Ranking nanobody variants against the F-box protein At1g11810

The target was At1g11810, an F-box protein from Arabidopsis thaliana. Its modelled binding site combined strands bearing aromatic, aliphatic and basic side chains with loops carrying several glutamates.

Target sequence: MTTTMSTLPVVLVDEILARVPITSLRSLRSTCKKWEASSKTNLVGGKATARKSSHVGFILIGDKICSMKLDLNGGDDFVDTSVNQVSAFDGFAISQLFHCDGLLFCISNNHYSNYTLMVCNMYLGETRLIQNRSLFESYQNFCSYAFGYDSSKNRNHKILRNNSVSGGYEIYSLKSDSWKDLNVDLEKSIHLWRLGSVSLKGNAYFRVIKVIEEGVWEYNLLCFDFTRESFGKLLSLPFESLGDEGEGIMVISCVRDDHLAVLYQRDTLGIWISTEIEPNKVSWREFLQVDLATLDGFPDVFIAGRFIVDEEKQVVVVFGQETELDLNHGNAFIFGRDGYFTSFTVGDAPPEDFTSYVPSLVSLQIDKTGKRKARDD

Starting nanobody sequence: ELQLVESGGGLVQAGGSLTVSCAASSFTFSSAAMGWSRQAPGKERELVASITSGGSTQYRDTVKGRFTISRDNAKNTLYLQMNSLKPEDTAMYYCAQSYEVHGDVHTAWQYWGQGTQVTVSG

Backbone model:
């Protein structure tokens, strides 16, 4: 069943369409170029610019998927945000949100035993429900998921699932509309988190813990390669986390669809961006270091969550929370160089799972043989 | 070595109440997520309830409102209070521990106990 574009907020429809690859929607090329030209008048090299910088995507606030537009202006604290609940998801309580290749993978849990897995193409207005295995339903809220695609010509989109009760792995293929068990070669000392993956260039990158002994562990980064259907080697991080157990916070995000960024929070907030990222190889450069203790008016307790890197403005936008203070308000903080920071409210519940969005022409419809329908031509 | 030891199981009449407990020999208990699972004869193990280090709880729908998970970090002890018991609740109940960082529960339950039998007659 195809949902029309009219179910999206008008302002987000325009921004989503502006992100469609030019070769796919040539009639919208002028809109994309105008938006791109506006954002590119900024100088490279670290000086703040007066030009507007815009970020558009989806964010999970409470159990609702919301569209978000975030404009970062030059000069004084001119942050302009627009957050609108996506009505196409009314009636669903969304617990997890993943983005890959212009598709959203959503997990809805209106009740513990009634999980719904769905893949949505917001640009085409298409939704596909993922059939669960018959003995699966009782443990879905304790599974780790990842969303990606393989290197086949038509990109077979896949979902990886790790079952916390059995420890087993399964992989779902959109093309075949089926699950299969997956025998992975992963040390039992390595633990994945439920909300710890992002998709980048078809593969999934996980924040993981490697346990050395009880109470002694360190963060690591791990890629699942959806083409090989296997994990790569542990990838090096640009920071040391051993000895920070329970105190350090690691978060990962994507930058411009082609790089990974990592945030590490202890006494300082450090952000690094990958200069090279492949399933078995990574190189990092430093982007920003902030000594949180030196920020006047910064809250005593802050837990960093998902973040956005703006290289033109030389800032990072961090969705996080102050424990005990704004349980009914979602906050974001902007950090920059030389002690710059500010905050703004995003919504009326703590925000989770922000993801940038790129529209897609991938059809979710299934043909007569039960195989994924290819688009004409 | 971390050990989880369940106790408090037994035979109880339908509609009755029972509390099972789990003693942990873990110095990471207070910073860990804890859970209860159960396995009835001929059925797969299923998660019943979980609790984060900060006290946030989740329940399987079939037990919500009847079961209460709680923890005492000073005693390294996890509890499951089971009220309004039904014959369908008959199972071996297992304690589990997982790593948690800032409210985010790891997907793999690393440590499991030996279990305690709960039998509901009637």
């Amino acid at each position: 069943m195809t949902t029309t574009m009219s179910t999206l907020p008008v302002v987000l429809v325009d921004e989503i369409l502006a992100r469609v690859p030019i070769t796919s929607l040539r009639s919208l090329r002028s809109t994309c170029k105008k938006w791109e030209a506006s954002s590119k008048t900024n100088l490279v090299g670290g000086k703040a610019t007066a030009r507007k910088s815009s970020h558009v995507g989806f964010i999970l606030i409470g159990d609702k998927i919301c569209s978000m537009k975030l404009d970062l202006n030059g000069g004084d604290d001119f942050v302009d945000t627009s957050v609108n609940q996506v009505s196409a998801f009314d009636g669903f309580a969304i617990s997890q949100l993943f983005h890959c290749d212009g598709l959203l993978f959503c997990i809805s849990n209106n009740h513990y035993s009634n999980y719904t897995l769905m893949v949505c193409n917001m640009y085409l207005g298409e939704t596909r429900l993922i059939q669960n295995r018959s003995l699966f339903e009782s443990y879905q809220n304790f599974c780790s998921y990842a969303f990606g695609y393989d290197s086949s010509k038509n990109r077979n989109h896949k979902i990886l699932r790790n079952n916390s009760v059995s420890g087993g792995y399964e992989i779902y293929s959109l093309k075949s509309d089926s699950w299969k068990d997956l025998n992975v070669d992963l040390e039992k000392s390595i633990h994945l988190w439920r909300l710890g993956s992002v998709s980048l260039k078809g593969n999934a990158y996980f924040r993981v813990i490697k346990v050395i002994e009880e109470g002694v562990w360190e963060y690591n980064l791990l890629c699942f390669d959806f083409t090989r259907e296997s994990f790569g080697k542990l990838l090096s991080l640009p920071f040391e986390s051993l000895g920070d157990e329970g105190e350090g916070i690691m978060v990962i995000s994507c930058v411009r669809d082609d790089h990974l960024a990592v945030l590490y929070q202890r006494d300082t907030l450090g952000i690094w961006i990958s200069t090279e990222i492949e399933p078995n190889k990574v190189s990092w450069r430093e982007f920003l270091q902030v000594d949180l203790a030196t920020l006047d008016g910064f809250p005593d307790v802050f837990i960093a969550g998902r973040f956005i890197v703006d290289e033109e403005k030389q800032v990072v936008v961090v969705f996080g929370q102050e424990t005990e203070l704004d349980l009914n308000h979602g906050n974001a903080f902007i950090f920059g160089r030389d002690g710059y920071f500010t905050s703004f409210t995003v919504g009326d519940a703590p925000p989770e799972d922000f993801t940038s969005y790129v529209p897609s022409l991938v059809s979710l419809q299934i043909d007569k043989t039960g195989k994924r329908k290819a688009r004409d031509d | 070595e971390l050990q989880l030891v369940e106790s408090g199981g037994g035979l109880v009449q339908a509609g009755g109440s029972l509390t099972v407990s789990c003693a942990a020999s873990s110095f990471t208990f207070s910073s860990a997520a804890m859970g209860w699972s159960r396995q009835a004869p001929g059925k797969e193990r299923e998660l019943v309830a979980s609790i984060t280090s900060g006290g946030s709880t989740q329940y399987r729908d079939t037990v919500k409102g009847r079961f209460t998970i709680s923890r005492d970090n000073a005693k390294n002890t996890l509890y499951l209070q089971m009220n309004s018991l039904k014959p369908e609740d008959t199972a071996m109940y297992y304690c589990a521990q997982s790593y948690e960082v800032h409210g985010d529960v790891h997907t793999a339950w690393q440590y499991w106990g030996q279990g305690t039998q709960v039998t509901v007659s009637g």

All structures and binding effects here were computed, so experiments might show something different. Residues are numbered sequentially along each chain, not by an antibody scheme.

The nanobody contacted the target mainly through its third hypervariable loop, CDR3, with additions from CDR1 and the framework. Each step mutated the template, meaning the best design so far.

The first step, H102Y, replaced a CDR3 histidine that rested against target Ile249 and Ile303. The predicted verdict for binding was severe impairment. The variant had no reliable pose, so it is only an inference that the larger ring did not fit.

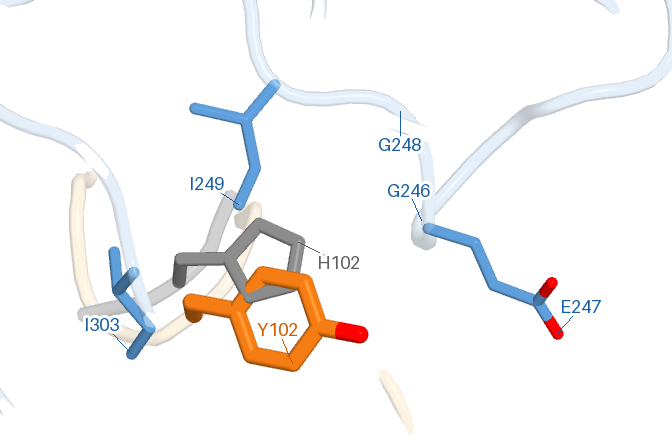
H102Y is shown with the old side chain gray, the new one orange, and target residues, including Ile249 and Ile303, blue. Throughout, dashed lines are the polar contacts of just the one model drawn; the discussion ignores those that don't recur across predictions.

A108P changed a CDR3 alanine that grazed target Ser164, His191 and Leu192. It favored predicted binding and entered the template. Pro108 lay against target Ser164 and Gly167, while binder Asp104 and Val105 gained hydrogen bonds to the target backbone at Leu195 and Arg194, respectively. Proline restricts backbone motion and may have held the loop in a suitable shape.

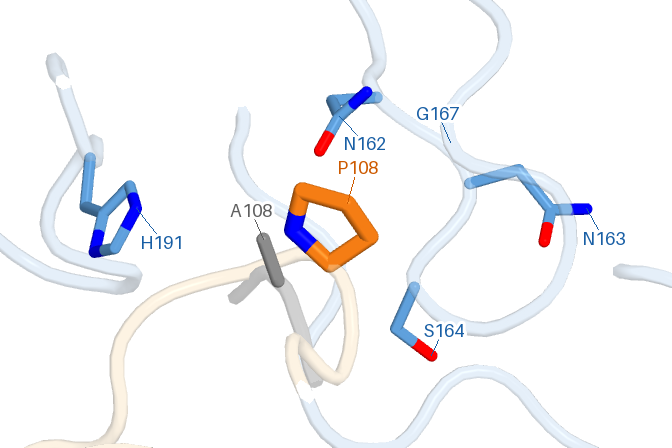
A108P is shown with target Ser164, Gly167 and His191.

H102L altered the histidine that now hydrogen-bonded to the backbone of target Gly248 besides touching Ile249 and Ile303. The mutation greatly compromised predicted affinity, and no dependable pose emerged. Leucine can pack against isoleucines, but its side chain cannot hydrogen-bond, suggesting that hydrophobicity alone was insufficient.

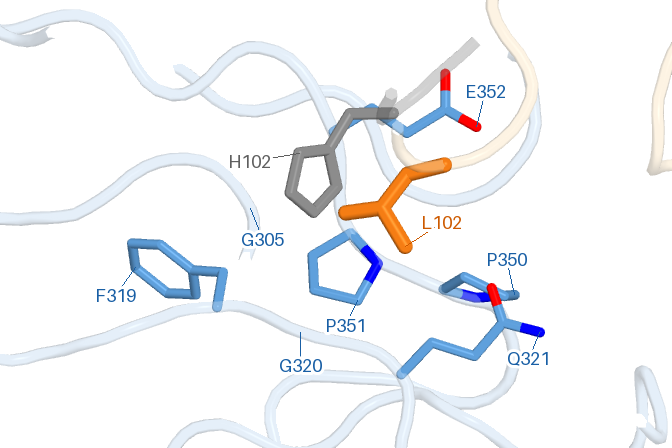
H102L is shown with target Phe319, Gln321 and Pro350.

Y99N removed a CDR3 tyrosine that contacted target His191, Ile209, Val211 and Trp217 and hydrogen-bonded to the Gly215 backbone. It was a large loss for modelled binding. The pose was uncertain, but small, polar asparagine probably could not cover this largely hydrophobic patch.

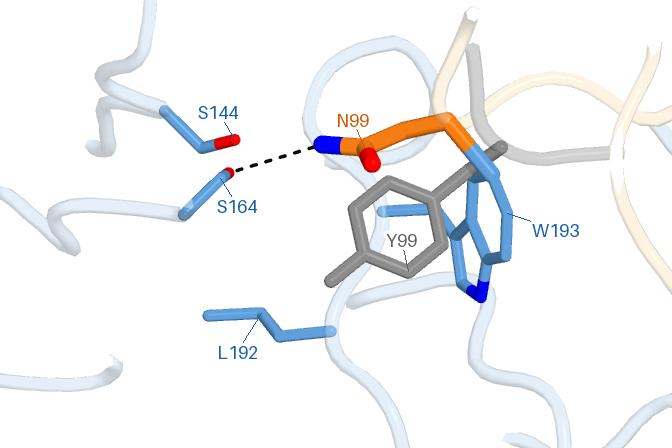
Y99N is shown with target Ser164, Leu192 and Trp193.

D104W replaced a CDR3 aspartate that touched target Trp193 and Leu195 and formed salt bridges with Arg194 and Arg207. The computed verdict was much poorer binding, with no trustworthy placement. Exchanging a negative charge beside arginines for a bulky neutral ring was the likely cause.

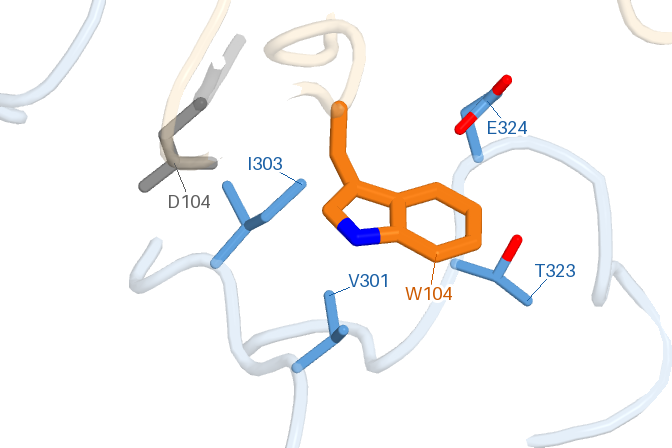
D104W is shown with target Val301, Ile303 and Glu324.

H106W enlarged a CDR3 histidine that touched target Ile209 and hydrogen-bonded to Trp193 and the backbone of His191 and Leu192. It disfavored predicted binding. Tryptophan kept the Leu192 bond and reached target Arg207, Val208 and Tyr219, but the nanobody shifted, losing contacts with target Phe142. The double ring may have been too large to fit without disturbing other parts of the interface.

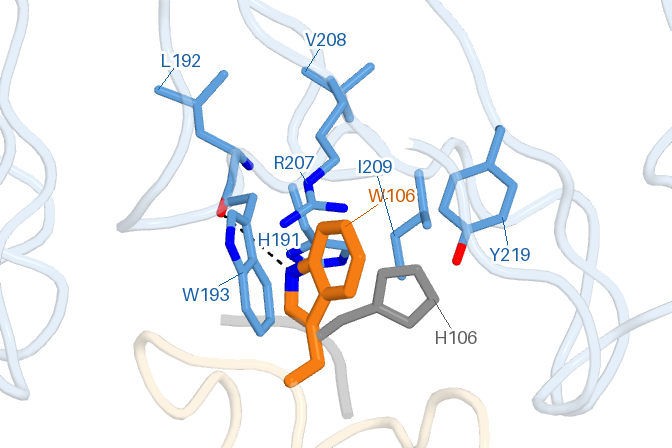
H106W is shown with target Leu192, Trp193, Arg207 and Tyr219.

H102Y was then applied to the template containing Pro108, where the histidine met target Gly248, Ile249 and Ile303. It sharply compromised predicted affinity, again without a reliable pose. Taken with the leucine result, this suggested that the position needed both histidine's compact shape and its hydrogen bonding.

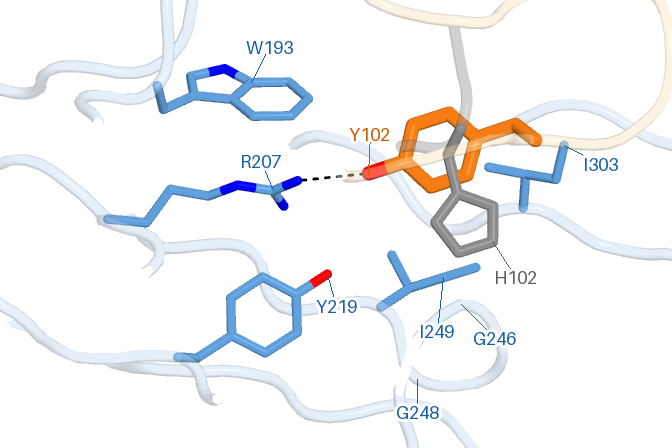
H102Y is shown with target Gly248, Ile249 and Ile303.

H106Y revisited the histidine lying against target His191, Leu192, Trp193 and Ile209. It was a gain for predicted binding and was carried forward. Tyr106 kept that packing, added target Val208 and hydrogen-bonded to Arg207, although histidine's hydrogen bonds and some neighboring contacts disappeared. Tyrosine probably offered extra reach and a polar tip without tryptophan's width.

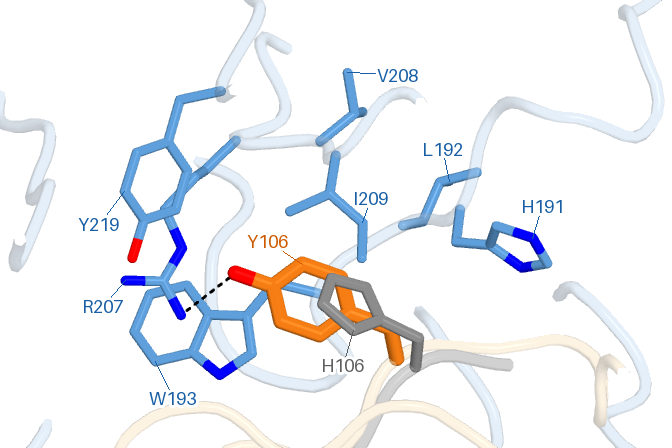
H106Y is shown with target His191, Trp193, Arg207 and Val208.

V101Y+Y106G changed a CDR3 valine touching target Trp217 and the tyrosine bonded to target Arg207. The predicted verdict was heavy impairment of binding, and the pose was unresolved. Stripping away the well-packed ring at 106 was a plausible cause, but crowding at 101 could also have contributed.

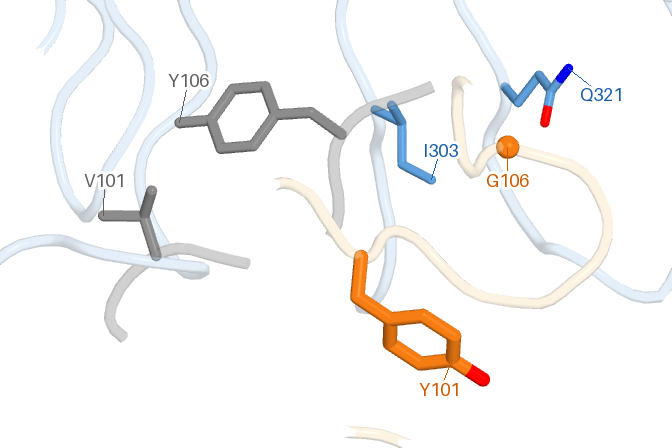
V101Y+Y106G is shown with target Ile303 and Gln321.

Q58W+V101I replaced a CDR2 glutamine that brushed target Asn141 and the valine beside target Trp217. The pair favored modelled binding and joined the template. Trp58 settled against target Phe142, Ile101 touched Ile209 as well as Trp217, and binder His102 hydrogen-bonded to the target Gly248 backbone. Added hydrophobic contact probably helped, though neither mutation was tested alone.

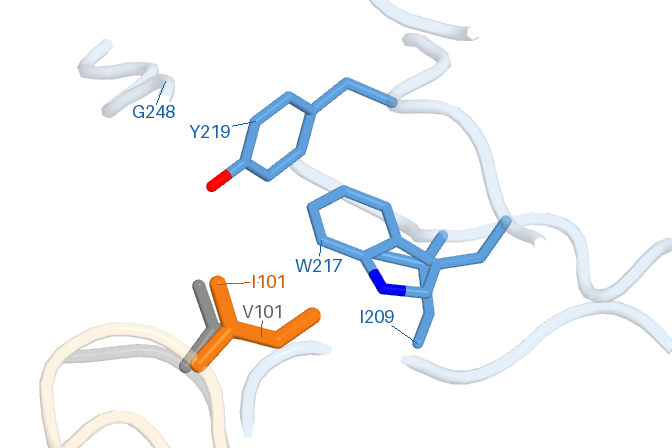
V101I is shown with target Ile209 and Trp217.

Q97V+Y99T altered a CDR3 glutamine with no lasting target contact and the tyrosine covering target Ile209, Val211 and Trp217. Together they severely compromised predicted affinity, leaving no credible pose. As with Y99N, the missing ring was a likely reason, although the effect of Val97 could not be separated.

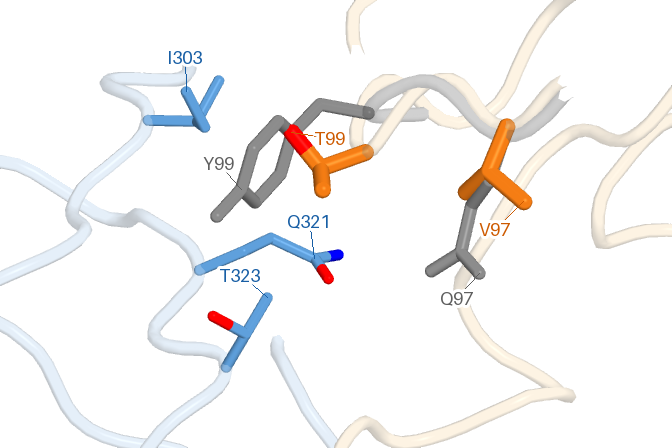
Q97V+Y99T is shown with target Ile303, Gln321 and Thr323.

Y99W exchanged that same tyrosine, with its hydrogen bond to the target Gly215 backbone, for another aromatic residue. It was a major loss for computed binding. Trp99 hydrogen-bonded to target His191 and touched Val211 but lost Ile209, Gly215 and Trp217. Elsewhere, framework contacts with target Phe142 and Val165 vanished, and binder Glu46 approached the like-charged target Glu137. The site apparently needed tyrosine's shape and hydroxyl, beyond aromaticity alone.

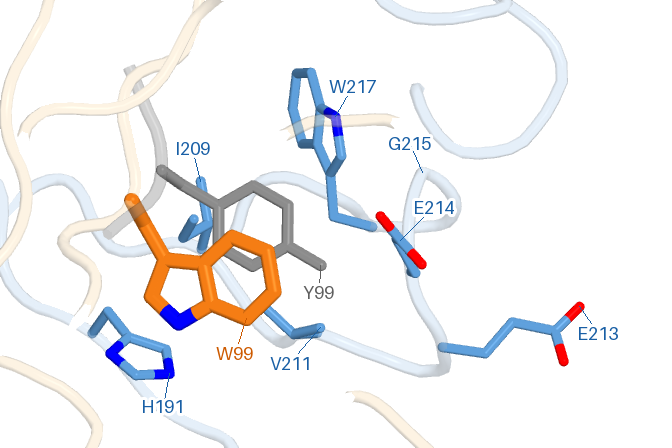
Y99W is shown with target His191, Val211 and Trp217.

W109E replaced a CDR3 tryptophan that lay over target Ser164 and Val165 and paired backbone to backbone with Ser164. The predicted verdict was far weaker binding, with no dependable pose. Glutamate could in principle make the same backbone bond, so lost ring packing or the added charge was probably responsible.

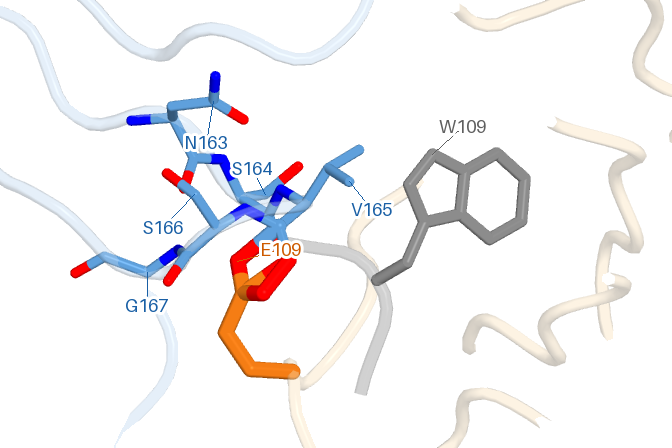
W109E is shown with target Ser164 and Val165.

A32Y+Q97R changed a CDR1 alanine and a CDR3 glutamine, neither in persistent contact with the target. The pair slightly favored predicted binding and was kept. Arg97 formed a salt bridge with target Glu214, Tyr32 only skimmed Glu214 and Gly215, and binder Tyr99 regained contact with target His191. Binder Ser26 and Phe27 lost their hydrogen bonds to Glu214, a trade that may explain the small margin. Neither mutation's share was isolated.

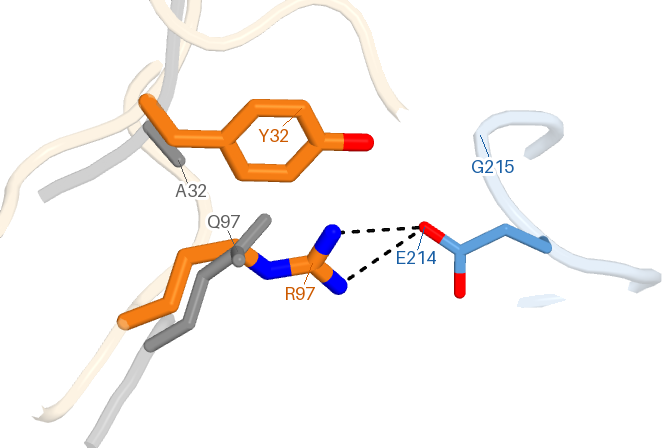
A32Y+Q97R is shown with target Glu214 and Gly215.

The best design overall carried A32Y+Q58W+Q97R+V101I+H106Y+A108P. It ranked far above the start in predicted binding, with a confidently modelled interface.

Final sequence: ELQLVESGGGLVQAGGSLTVSCAASSFTFSSYAMGWSRQAPGKERELVASITSGGSTWYRDTVKGRFTISRDNAKNTLYLQMNSLKPEDTAMYYCARSYEIHGDVYTPWQYWGQGTQVTVSG

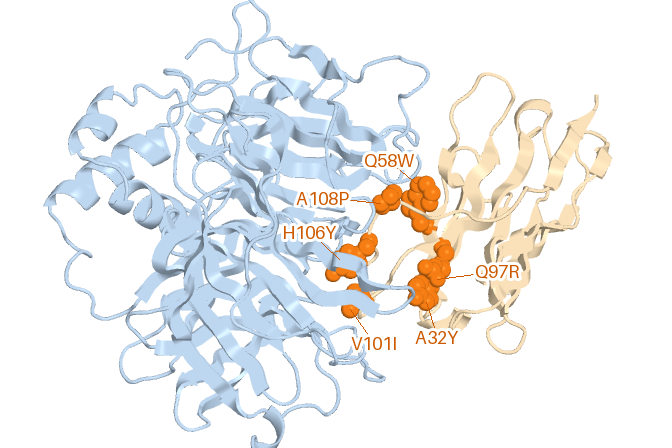
The final complex is shown with the target pale blue, the nanobody pale orange and the mutated side chains as orange spheres.

For this target, the predictions favored an interface carried by CDR3. Its core was binder Tyr99 on the hydrophobic patch around target Trp217, compact His102 hydrogen-bonding to the loop backbone before target Ile249, acidic Asp104 and the Tyr106 hydroxyl at target Arg207, and broad Trp109 over target Ser164. Proline suited binder position 108. Hydrophobic Trp58 with Ile101 was favored as a pair, as was, slightly, Tyr32 with a positive Arg97 facing target Glu214.

The predictions argued against shrinking or enlarging binder Tyr99, putting leucine or tyrosine at 102, tryptophan at 104 or 106, or glutamate at 109, and combining Tyr101 with Gly106. They favored added packing where the existing anchors stayed in place.